Editing an antibody Fv against a DUF551 domain protein

The starting design is an antibody Fv modelled against a DUF551 domain-containing protein from Alphaproteobacteria, where it rests mainly on loops. All structures and outcomes here are inferred by computation, not measured.

Target: MGWNFNMDEAPRGHTEIRQRTVKNGAVAEYEHHVPARIIAAGNDGVVTVSRWLPKEGRWNMYSKDTPPMAWQPWPDHPEKTND

Starting design: VH: EVQLQQSGPELVKPGASVKMSCKASGYTSTSGYMHWVKQKPGQGLEWIGYIDLDDGSTKYNEKFKGKATLTSDKSSSTAYMELSSLTSEDSAVYYCARGNNLDYWGQGTLVTVSA VL: DIVMTQSPATLSVTPGDRVSLSCRASQSIGLGLHWYRQKSHESPRLLIKYVKHAESGIPSRFSGSGSGSDFTLSINSVEPEDVGVYYCQNSQGSLKTFGSGTKLEIK

Co-folded model of the target and the binder:
Amino acid sequence: MGWNFNMDEAPRGHTEIRQRTVKNGAVAEYEHHVPARIIAAGNDGVVTVSRWLPKEGRWNMYSKDTPPMAWQPWPDHPEKTND
Amino acid sequence: EVQLQQSGPELVKPGASVKMSCKASGYTSTSGYMHWVKQKPGQGLEWIGYIDLDDGSTKYNEKFKGKATLTSDKSSSTAYMELSSLTSEDSAVYYCARGNNLDYWGQGTLVTVSA
Amino acid sequence: DIVMTQSPATLSVTPGDRVSLSCRASQSIGLGLHWYRQKSHESPRLLIKYVKHAESGIPSRFSGSGSGSDFTLSINSVEPEDVGVYYCQNSQGSLKTFGSGTKLEIK
């Protein structure tokens, strides 16, 4: 499995609408971001787990100024691959 | 395909201001950075700064603070640069470039400041 | 600020020559170094990102090496189409400064 050096192709997750019960029993809607994890490589030679932070416009663990240089997909759990 | 189309050349007088545009097309995402770069005739590249097209935040090379102002219109995928208090030292080609690695470049906007 | 120093300023070569263009950063920038080429009357074009990772469509004769503060762009057999000015750029941190450029010309 090789590294992808195009961060524009890295999965950023998605936003979905969820519901919750608030005071007085009413139902409210809110936005929830469902992240997608990646393995990210930094300019400093360090590999981290990361995810897109849409409100901040950056990858977690990385600044806006210095995003990851490359990424790989987050691996599936071994139980999932045994099916 | 990502394409950056810059506004046409400008001939302006000293002391005036000029505002140029850079429109992006072909991106699947509206987020990302637009960088601006100055090149005087026969000279090298000077990085001016960037604007985050998603949230409008900016970062400037200290040399260009007070000279250049970067803005954007997210709905049209267009970034703008305004140069103020123009002098002959501002005569140059100004490029926009997009992506974390300046992957895509516009064709340049020539600004000529003529007394 | 990080200063990017390129040498030589001008390099005059014969087609087929192997050439090396130097770029040095005033402090370590890790792997955050990109190379661009600007041909006459054209916009700059990204050649190599993160020291050694060539963009799609870049001929295999171009390669990059180095790390930290000392970087090299190599062309293993120069062709006439390679004429232009080559710039390195720091991408580490908030200031994305360019080097002064190396002009490559054919004798």

Numbering runs sequentially along each chain rather than by an antibody scheme. Binder residues carry VH or VL, and residues without a chain label belong to the target.

VL Leu31 and VL Tyr50 lie against Asn43 and Met69, while VL Lys49 and VL His53 cover Phe5. In CDR-L3, VL Gln92 hydrogen-bonds to Asn43, VL Gly93 to Thr66 and VL Lys96 to the Asp65 backbone. VH Asp52 and VH Asp55 form salt bridges with Lys64, which VH Tyr33 also contacts. VH Tyr50 hydrogen-bonds to Asp65 and VH Ser31 to Arg12, and VH Asn100 rests on Pro67. This is the first working design, and each variant is made from and compared with the working design of the moment.

1. Where does VL p.Gly32Ser land relative to the working design? Below it in predicted binding. This CDR-L1 glycine only grazes Asn43. Serine adds a hydrogen bond to it, but VL Tyr50 and VL Gln92 lose their contacts with the same residue. Even a small side chain here seems to displace better partners.

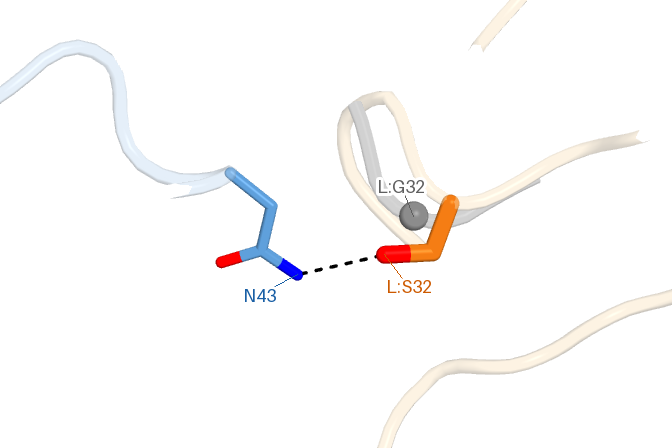
VL p.Gly32Ser beside target Asn43, with the old side chain gray, the new one orange and target residues blue, as in all the close-ups. In every panel, a dashed line is a polar contact in that particular model; the text follows the consensus of the predictions, so the two can differ.

2. What is the outcome of VL p.Gln92His with VL p.Gly93Pro? A predicted reduction in binding. In CDR-L3, histidine gives up the glutamine's hydrogen bond to Asn43, and proline trades the glycine's backbone bond to Thr66 for packing. VL Ser94 also leaves Asp65. Proline has no backbone NH and stiffens a loop, which may matter, but either edit could be responsible.

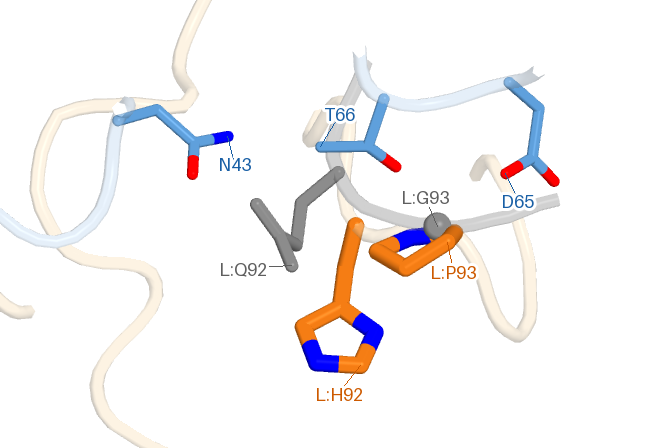
VL p.Gln92His and VL p.Gly93Pro with target Asn43, Asp65 and Thr66.

3. Do VH p.Ser29Asn and VL p.Gly30Phe improve the fit to the target? Yes, predicted binding improves. The CDR-L1 glycine hardly reaches Asn43, whereas phenylalanine lies across Asp44 and Gly45. In CDR-H1, asparagine brushes Arg12 where serine had no lasting contact. VL Gln92 gains backbone-mediated bonds with Asn43, although VL Gly93 loses its bond to Thr66. The added packing is a plausible cause, though this variant cannot separate the edits. Both enter the working design.

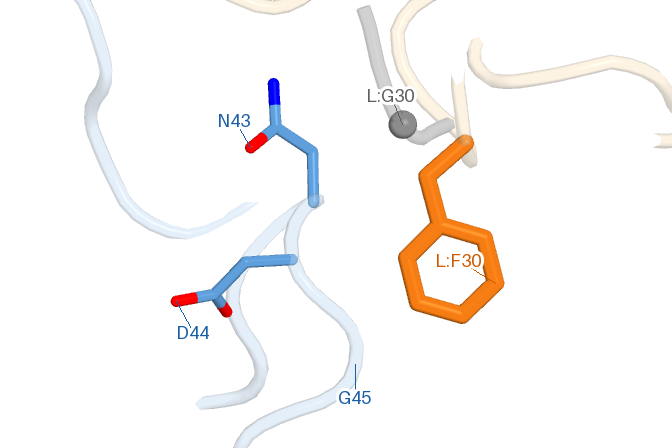
VL p.Gly30Phe with target Asn43, Asp44 and Gly45.

4. Does VL p.Leu31Asn with VL p.Glu55Thr reduce binding? Yes, the prediction falls sharply. The CDR-L1 leucine touches both Asn43 and Met69 and shares a main-chain hydrogen bond with Asn43. Asparagine keeps only the Met69 contact. VL position 55, in CDR-L2, has no steady contact before or after, so suspicion falls on the leucine's removal.

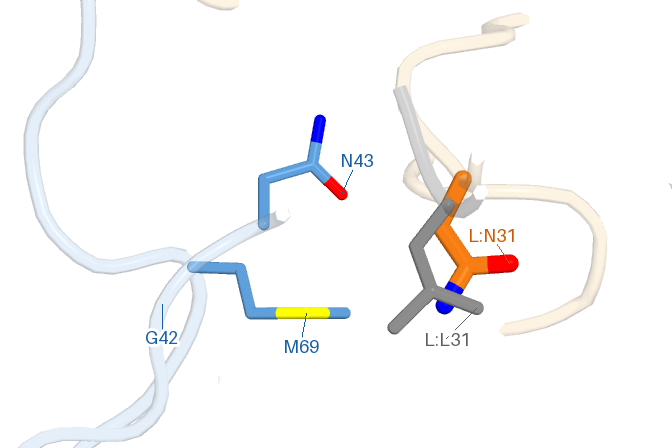
VL p.Leu31Asn with target Gly42, Asn43 and Met69.

5. Should I expect VH p.Asp52Gln with VL p.Leu31Asn to boost binding? No, expect a steep decline. Neutral glutamine cannot keep the CDR-H2 salt bridge with Lys64 and only skims Trp52 and Gly57 of the target. VL Asn31 hydrogen-bonds to Asn43 but leaves Met69. The Fv shifts, and VH Tyr33 and VH Tyr50 stop pressing on Asp65. Both edits may contribute.

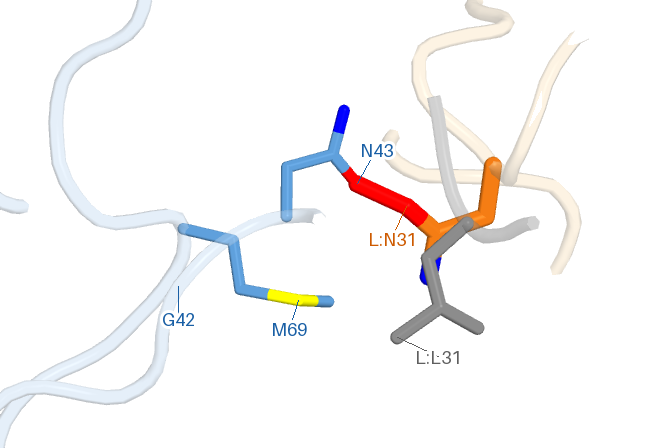
VL p.Leu31Asn near target Gly42, Asn43 and Met69.

6. Where does the variant with VL p.Tyr50Glu and VL p.Gly93Asn land? Far below the working design in the prediction. No reliable placement emerges, so the new contacts are unknown. The CDR-L2 tyrosine had covered Asn43 and Met69, while the CDR-L3 glycine only brushed Thr66. A carboxylate is probably a poor substitute for a ring beside methionine, but its effect is not isolated.

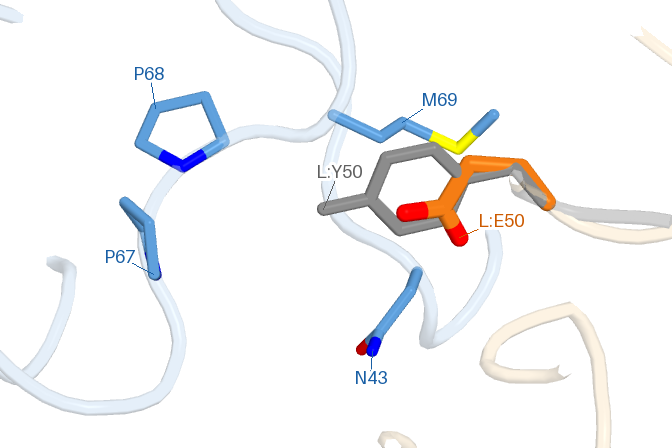
VL p.Tyr50Glu with target Asn43, Pro67, Pro68 and Met69.

7. What is the outcome of VL p.Phe30Leu? A predicted improvement. Leucine stays against Asp44 and gives up Gly45. VH Asn29 gains a backbone hydrogen bond to Arg12, while VL Lys96 loses its bond to Asp65. The contacts do not clearly explain the gain, though a smaller nonpolar group may let the Fv settle better. Leucine joins the working design.

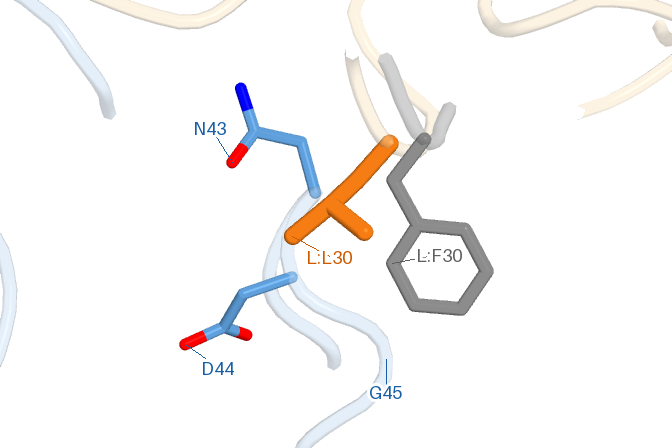
VL p.Phe30Leu with target Asn43, Asp44 and Gly45.

8. Does VL p.Leu30Gly improve complementarity? No, modelled binding worsens. Restoring glycine removes the Asp44 packing and leaves a faint touch on Asn43. The backbone bonds from VH Asn29 to Arg12 and from VL Gln92 to Asn43 go too, and new hydrogen bonds to Lys64 and Thr66 do not compensate. This lone edit indicates that a side chain here is useful.

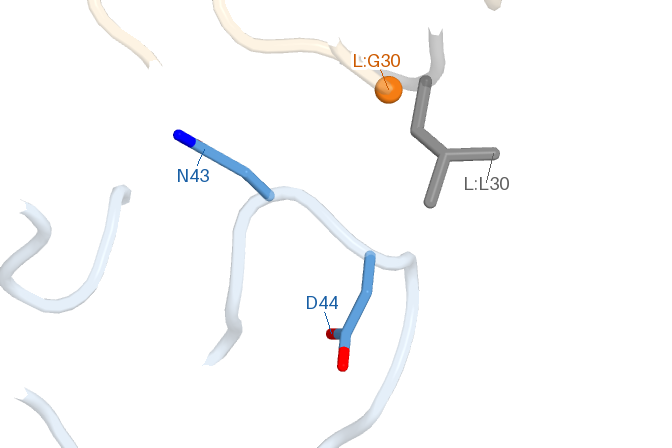
VL p.Leu30Gly with target Asn43 and Asp44.

9. Does VH p.Asn29Phe with VL p.Leu30Gly reduce binding? Yes, a reduction is predicted. VH Asn29 had rested on Arg12 and bonded to it through its backbone, whereas phenylalanine finds no stable partner. Glycine again abandons Asp44, and the Fv changes position. Since the glycine edit is unfavorable alone, the phenylalanine's share is uncertain.

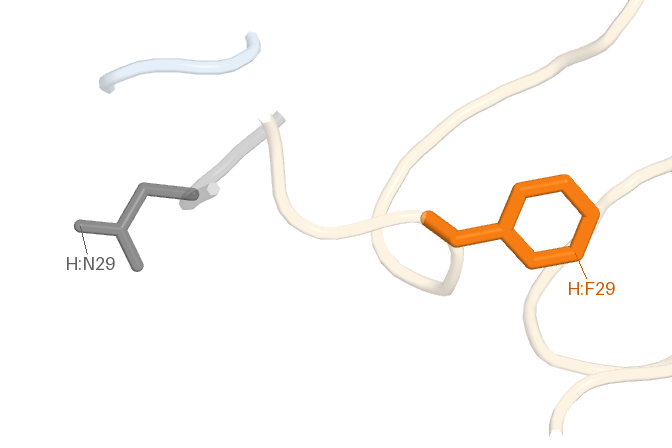
VH p.Asn29Phe, with the old binder laid onto the new pose and no target residue close enough to draw.

10. Should I expect a boost from VL p.Gly32Ile with VL p.Tyr50Phe? No, a large decline is predicted. Isoleucine presses on Asn43, which glycine only grazed. Phenylalanine, lacking the tyrosine hydroxyl, keeps Met69 but exchanges Asn43 for Phe5. VL Leu31 and VL Gln92 lose backbone bonds to Asn43. Crowding at VL position 32 would fit the serine result, although the missing hydroxyl may also count.

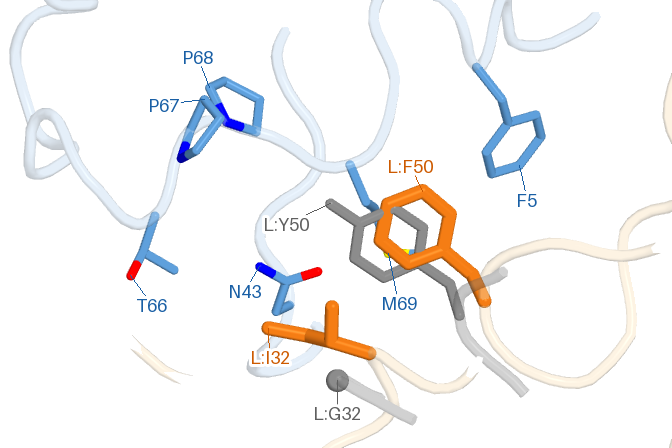
VL p.Gly32Ile and VL p.Tyr50Phe with target Phe5, Asn43, Thr66, Pro67, Pro68 and Met69.

11. Where does VL p.Leu31Asn land on its own? Far below the working design in computed binding. Asparagine keeps the main-chain bond and packing with Asn43, and even adds a hydrogen bond to its backbone, but loses Met69. In none of its variants does this asparagine span Asn43 and Met69 as leucine does. Nonpolar coverage of both seems worth more than an extra polar bond.

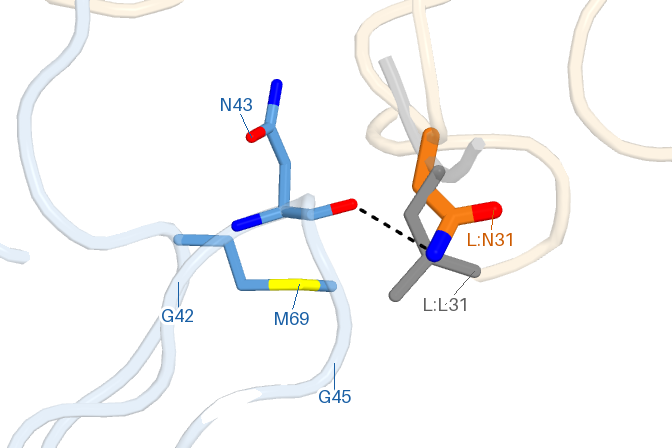
VL p.Leu31Asn with target Gly42, Asn43, Gly45 and Met69.

12. What comes of VL p.Leu31Phe with VL p.Gly32Phe? A large predicted reduction. The variant has no dependable pose from which to read contacts. Adjacent rings replace the leucine that spanned Asn43 and Met69 and the glycine beside Asn43. They may simply be too bulky for this part of CDR-L1, though neither is tested alone.

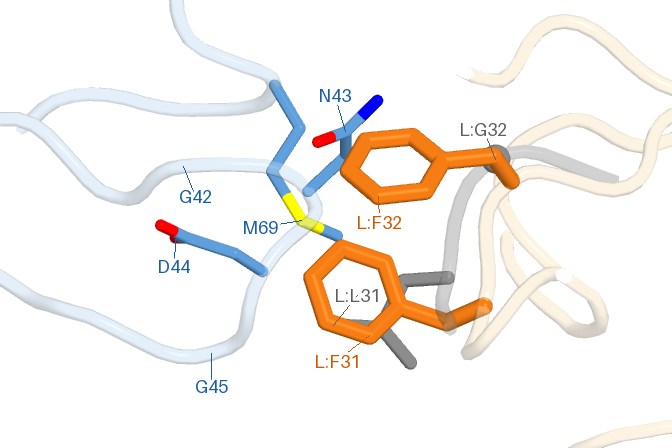
VL p.Leu31Phe and VL p.Gly32Phe, with the variant laid onto the earlier design's pose, beside target Gly42, Asn43, Asp44, Gly45 and Met69.

13. Do VL p.Leu30Asn and VL p.Tyr50Asn improve the fit? No, predicted binding worsens greatly. VL Asn30 still meets Asp44. VL Asn50 retains Met69 but loses the tyrosine's contact with Asn43, and VL Gln92 loses its bond to the Asn43 backbone. Small amides probably cover this surface less well than leucine and tyrosine, but the cost cannot be divided between them.

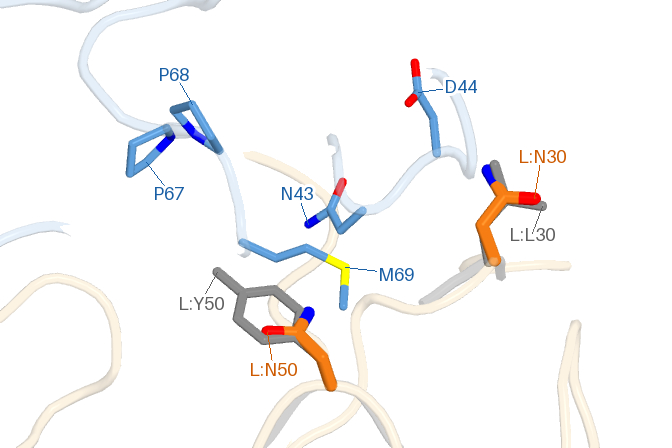
VL p.Leu30Asn and VL p.Tyr50Asn with target Asn43, Asp44, Pro67, Pro68 and Met69.

14. Does VL p.His53Gln with VL p.Ser91Arg reduce binding? Yes, according to the prediction. Glutamine in CDR-L2 sits against Phe5 as histidine did, and arginine in CDR-L3 grazes Asn43 as serine did. Nearby, VL Gln92 loses its backbone-mediated bonds with Asn43 and VL Ser94 leaves Asp65. The long arginine may disturb its loop, or Phe5 may prefer a ring as its neighbor.

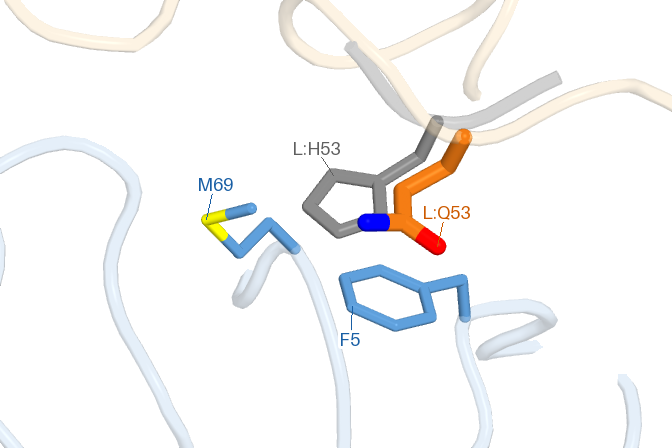
VL p.His53Gln with target Phe5 and Met69.

15. Should I expect VH p.Tyr33Asn with VL p.Gly32Lys to boost binding? No, expect a severe decline. The complex cannot be placed with confidence. The CDR-H1 tyrosine had lain against Lys64 and Asp65, which asparagine may be too short to reach. Lysine meanwhile puts a long, charged chain where glycine adjoined Asn43. Either could upset the interface.

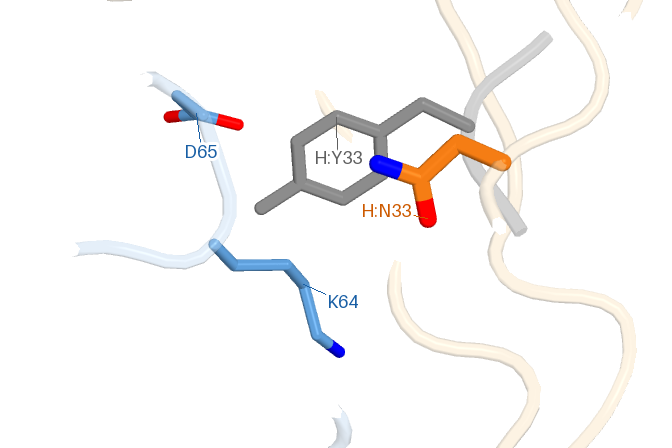
VH p.Tyr33Asn with target Lys64 and Asp65.

16. Where does the variant with VL p.Leu30Asn and VL p.His53Leu land? Far below the working design in modelled binding. Asparagine keeps Asp44 and adds Asn43, and leucine keeps Phe5. Yet the Fv moves, costing VH Asn29 its bond to Arg12, VH Tyr33 its contact with Asp65 and VH Asn100 its contact with Pro67. The edited residues' own contacts do not explain so large a drop.

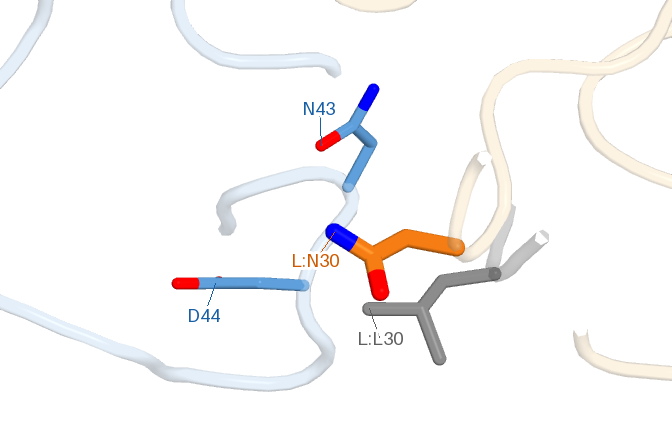
VL p.Leu30Asn with target Asn43 and Asp44.

17. What is the outcome of VH p.Tyr33Arg with VH p.Ser57Asp? An improvement in predicted binding. Arginine gives up the tyrosine's Asp65 contact but stays against Lys64 and hydrogen-bonds to its backbone. In CDR-H2, aspartate forms a salt bridge with Lys64 where serine had no steady partner, and VH Lys59 pairs with Asp65. Better charge matching is a likely reason, although neither edit can be credited alone. Both pass into the working design.

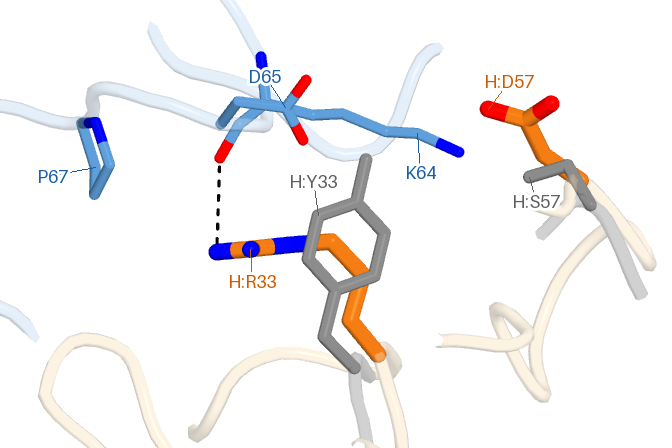
VH p.Tyr33Arg and VH p.Ser57Asp with target Lys64, Asp65 and Pro67.

18. Does VL p.Tyr50Ile improve complementarity? No, predicted binding is much worse. Isoleucine keeps Met69 but trades Asn43 for Phe5. The Fv shifts, and VH Arg33 stops packing against Lys64. New salt bridges to Arg12 and Asp8 do not make up for it. With the other replacements at VL position 50, this suggests that tyrosine's reach to Asn43 matters and that nonpolar character alone is insufficient.

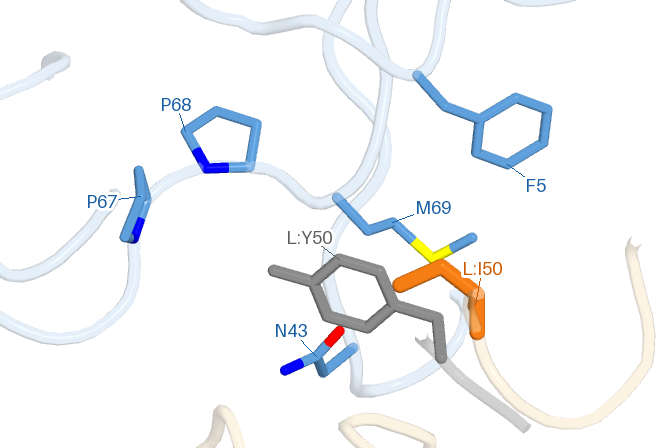
VL p.Tyr50Ile with target Phe5, Asn43, Pro67, Pro68 and Met69.

The best design overall is variant 17, which differs from the start by VH p.Ser29Asn, VH p.Tyr33Arg, VH p.Ser57Asp and VL p.Gly30Leu. It is predicted to bind far better than the start, and its interface is modelled with confidence.

Final design: VH: EVQLQQSGPELVKPGASVKMSCKASGYTNTSGRMHWVKQKPGQGLEWIGYIDLDDGDTKYNEKFKGKATLTSDKSSSTAYMELSSLTSEDSAVYYCARGNNLDYWGQGTLVTVSA VL: DIVMTQSPATLSVTPGDRVSLSCRASQSILLGLHWYRQKSHESPRLLIKYVKHAESGIPSRFSGSGSGSDFTLSINSVEPEDVGVYYCQNSQGSLKTFGSGTKLEIK

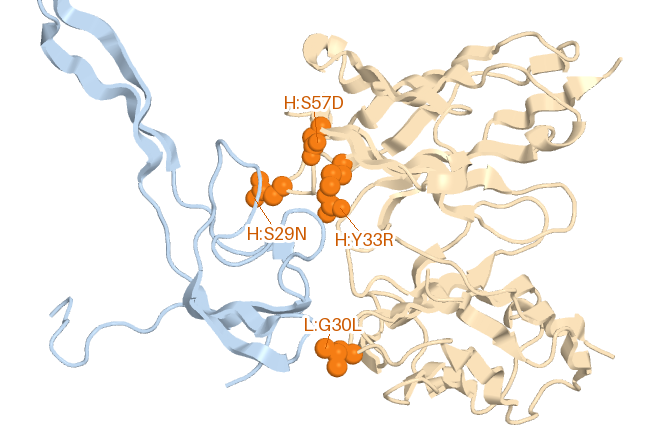
The whole final complex, with the target pale blue, the binder pale orange and side chains that differ from the start as orange spheres.

The predictions favor a binder that fits closely around Asn43 and Met69. Leucine at VL 31 and tyrosine at VL 50 each span that pair, glycine at VL 32 appears to leave needed room, and glutamine at VL 92 supplies hydrogen bonds to Asn43. Against Asp44, VL 30 does best with a medium nonpolar side chain, leucine ranking above phenylalanine and glycine. VL Lys49 and VL His53 cover Phe5, though their individual worth is untested.

At Lys64 and Asp65, the predictions favor complementary charges: aspartates at VH 52, 55 and 57 for the lysine, and lysine at VH 59 for the aspartate. VH Arg33 reaches the Lys64 backbone, while VH Asn29 and VH Thr30 meet the edge formed by Asp8 and Arg12. The changes to avoid are added bulk at VL 32, asparagine in place of VL Leu31 and replacement of VL Tyr50. An extra hydrogen bond or salt bridge is not expected to pay if it comes at the cost of the fit around Asn43 and Met69.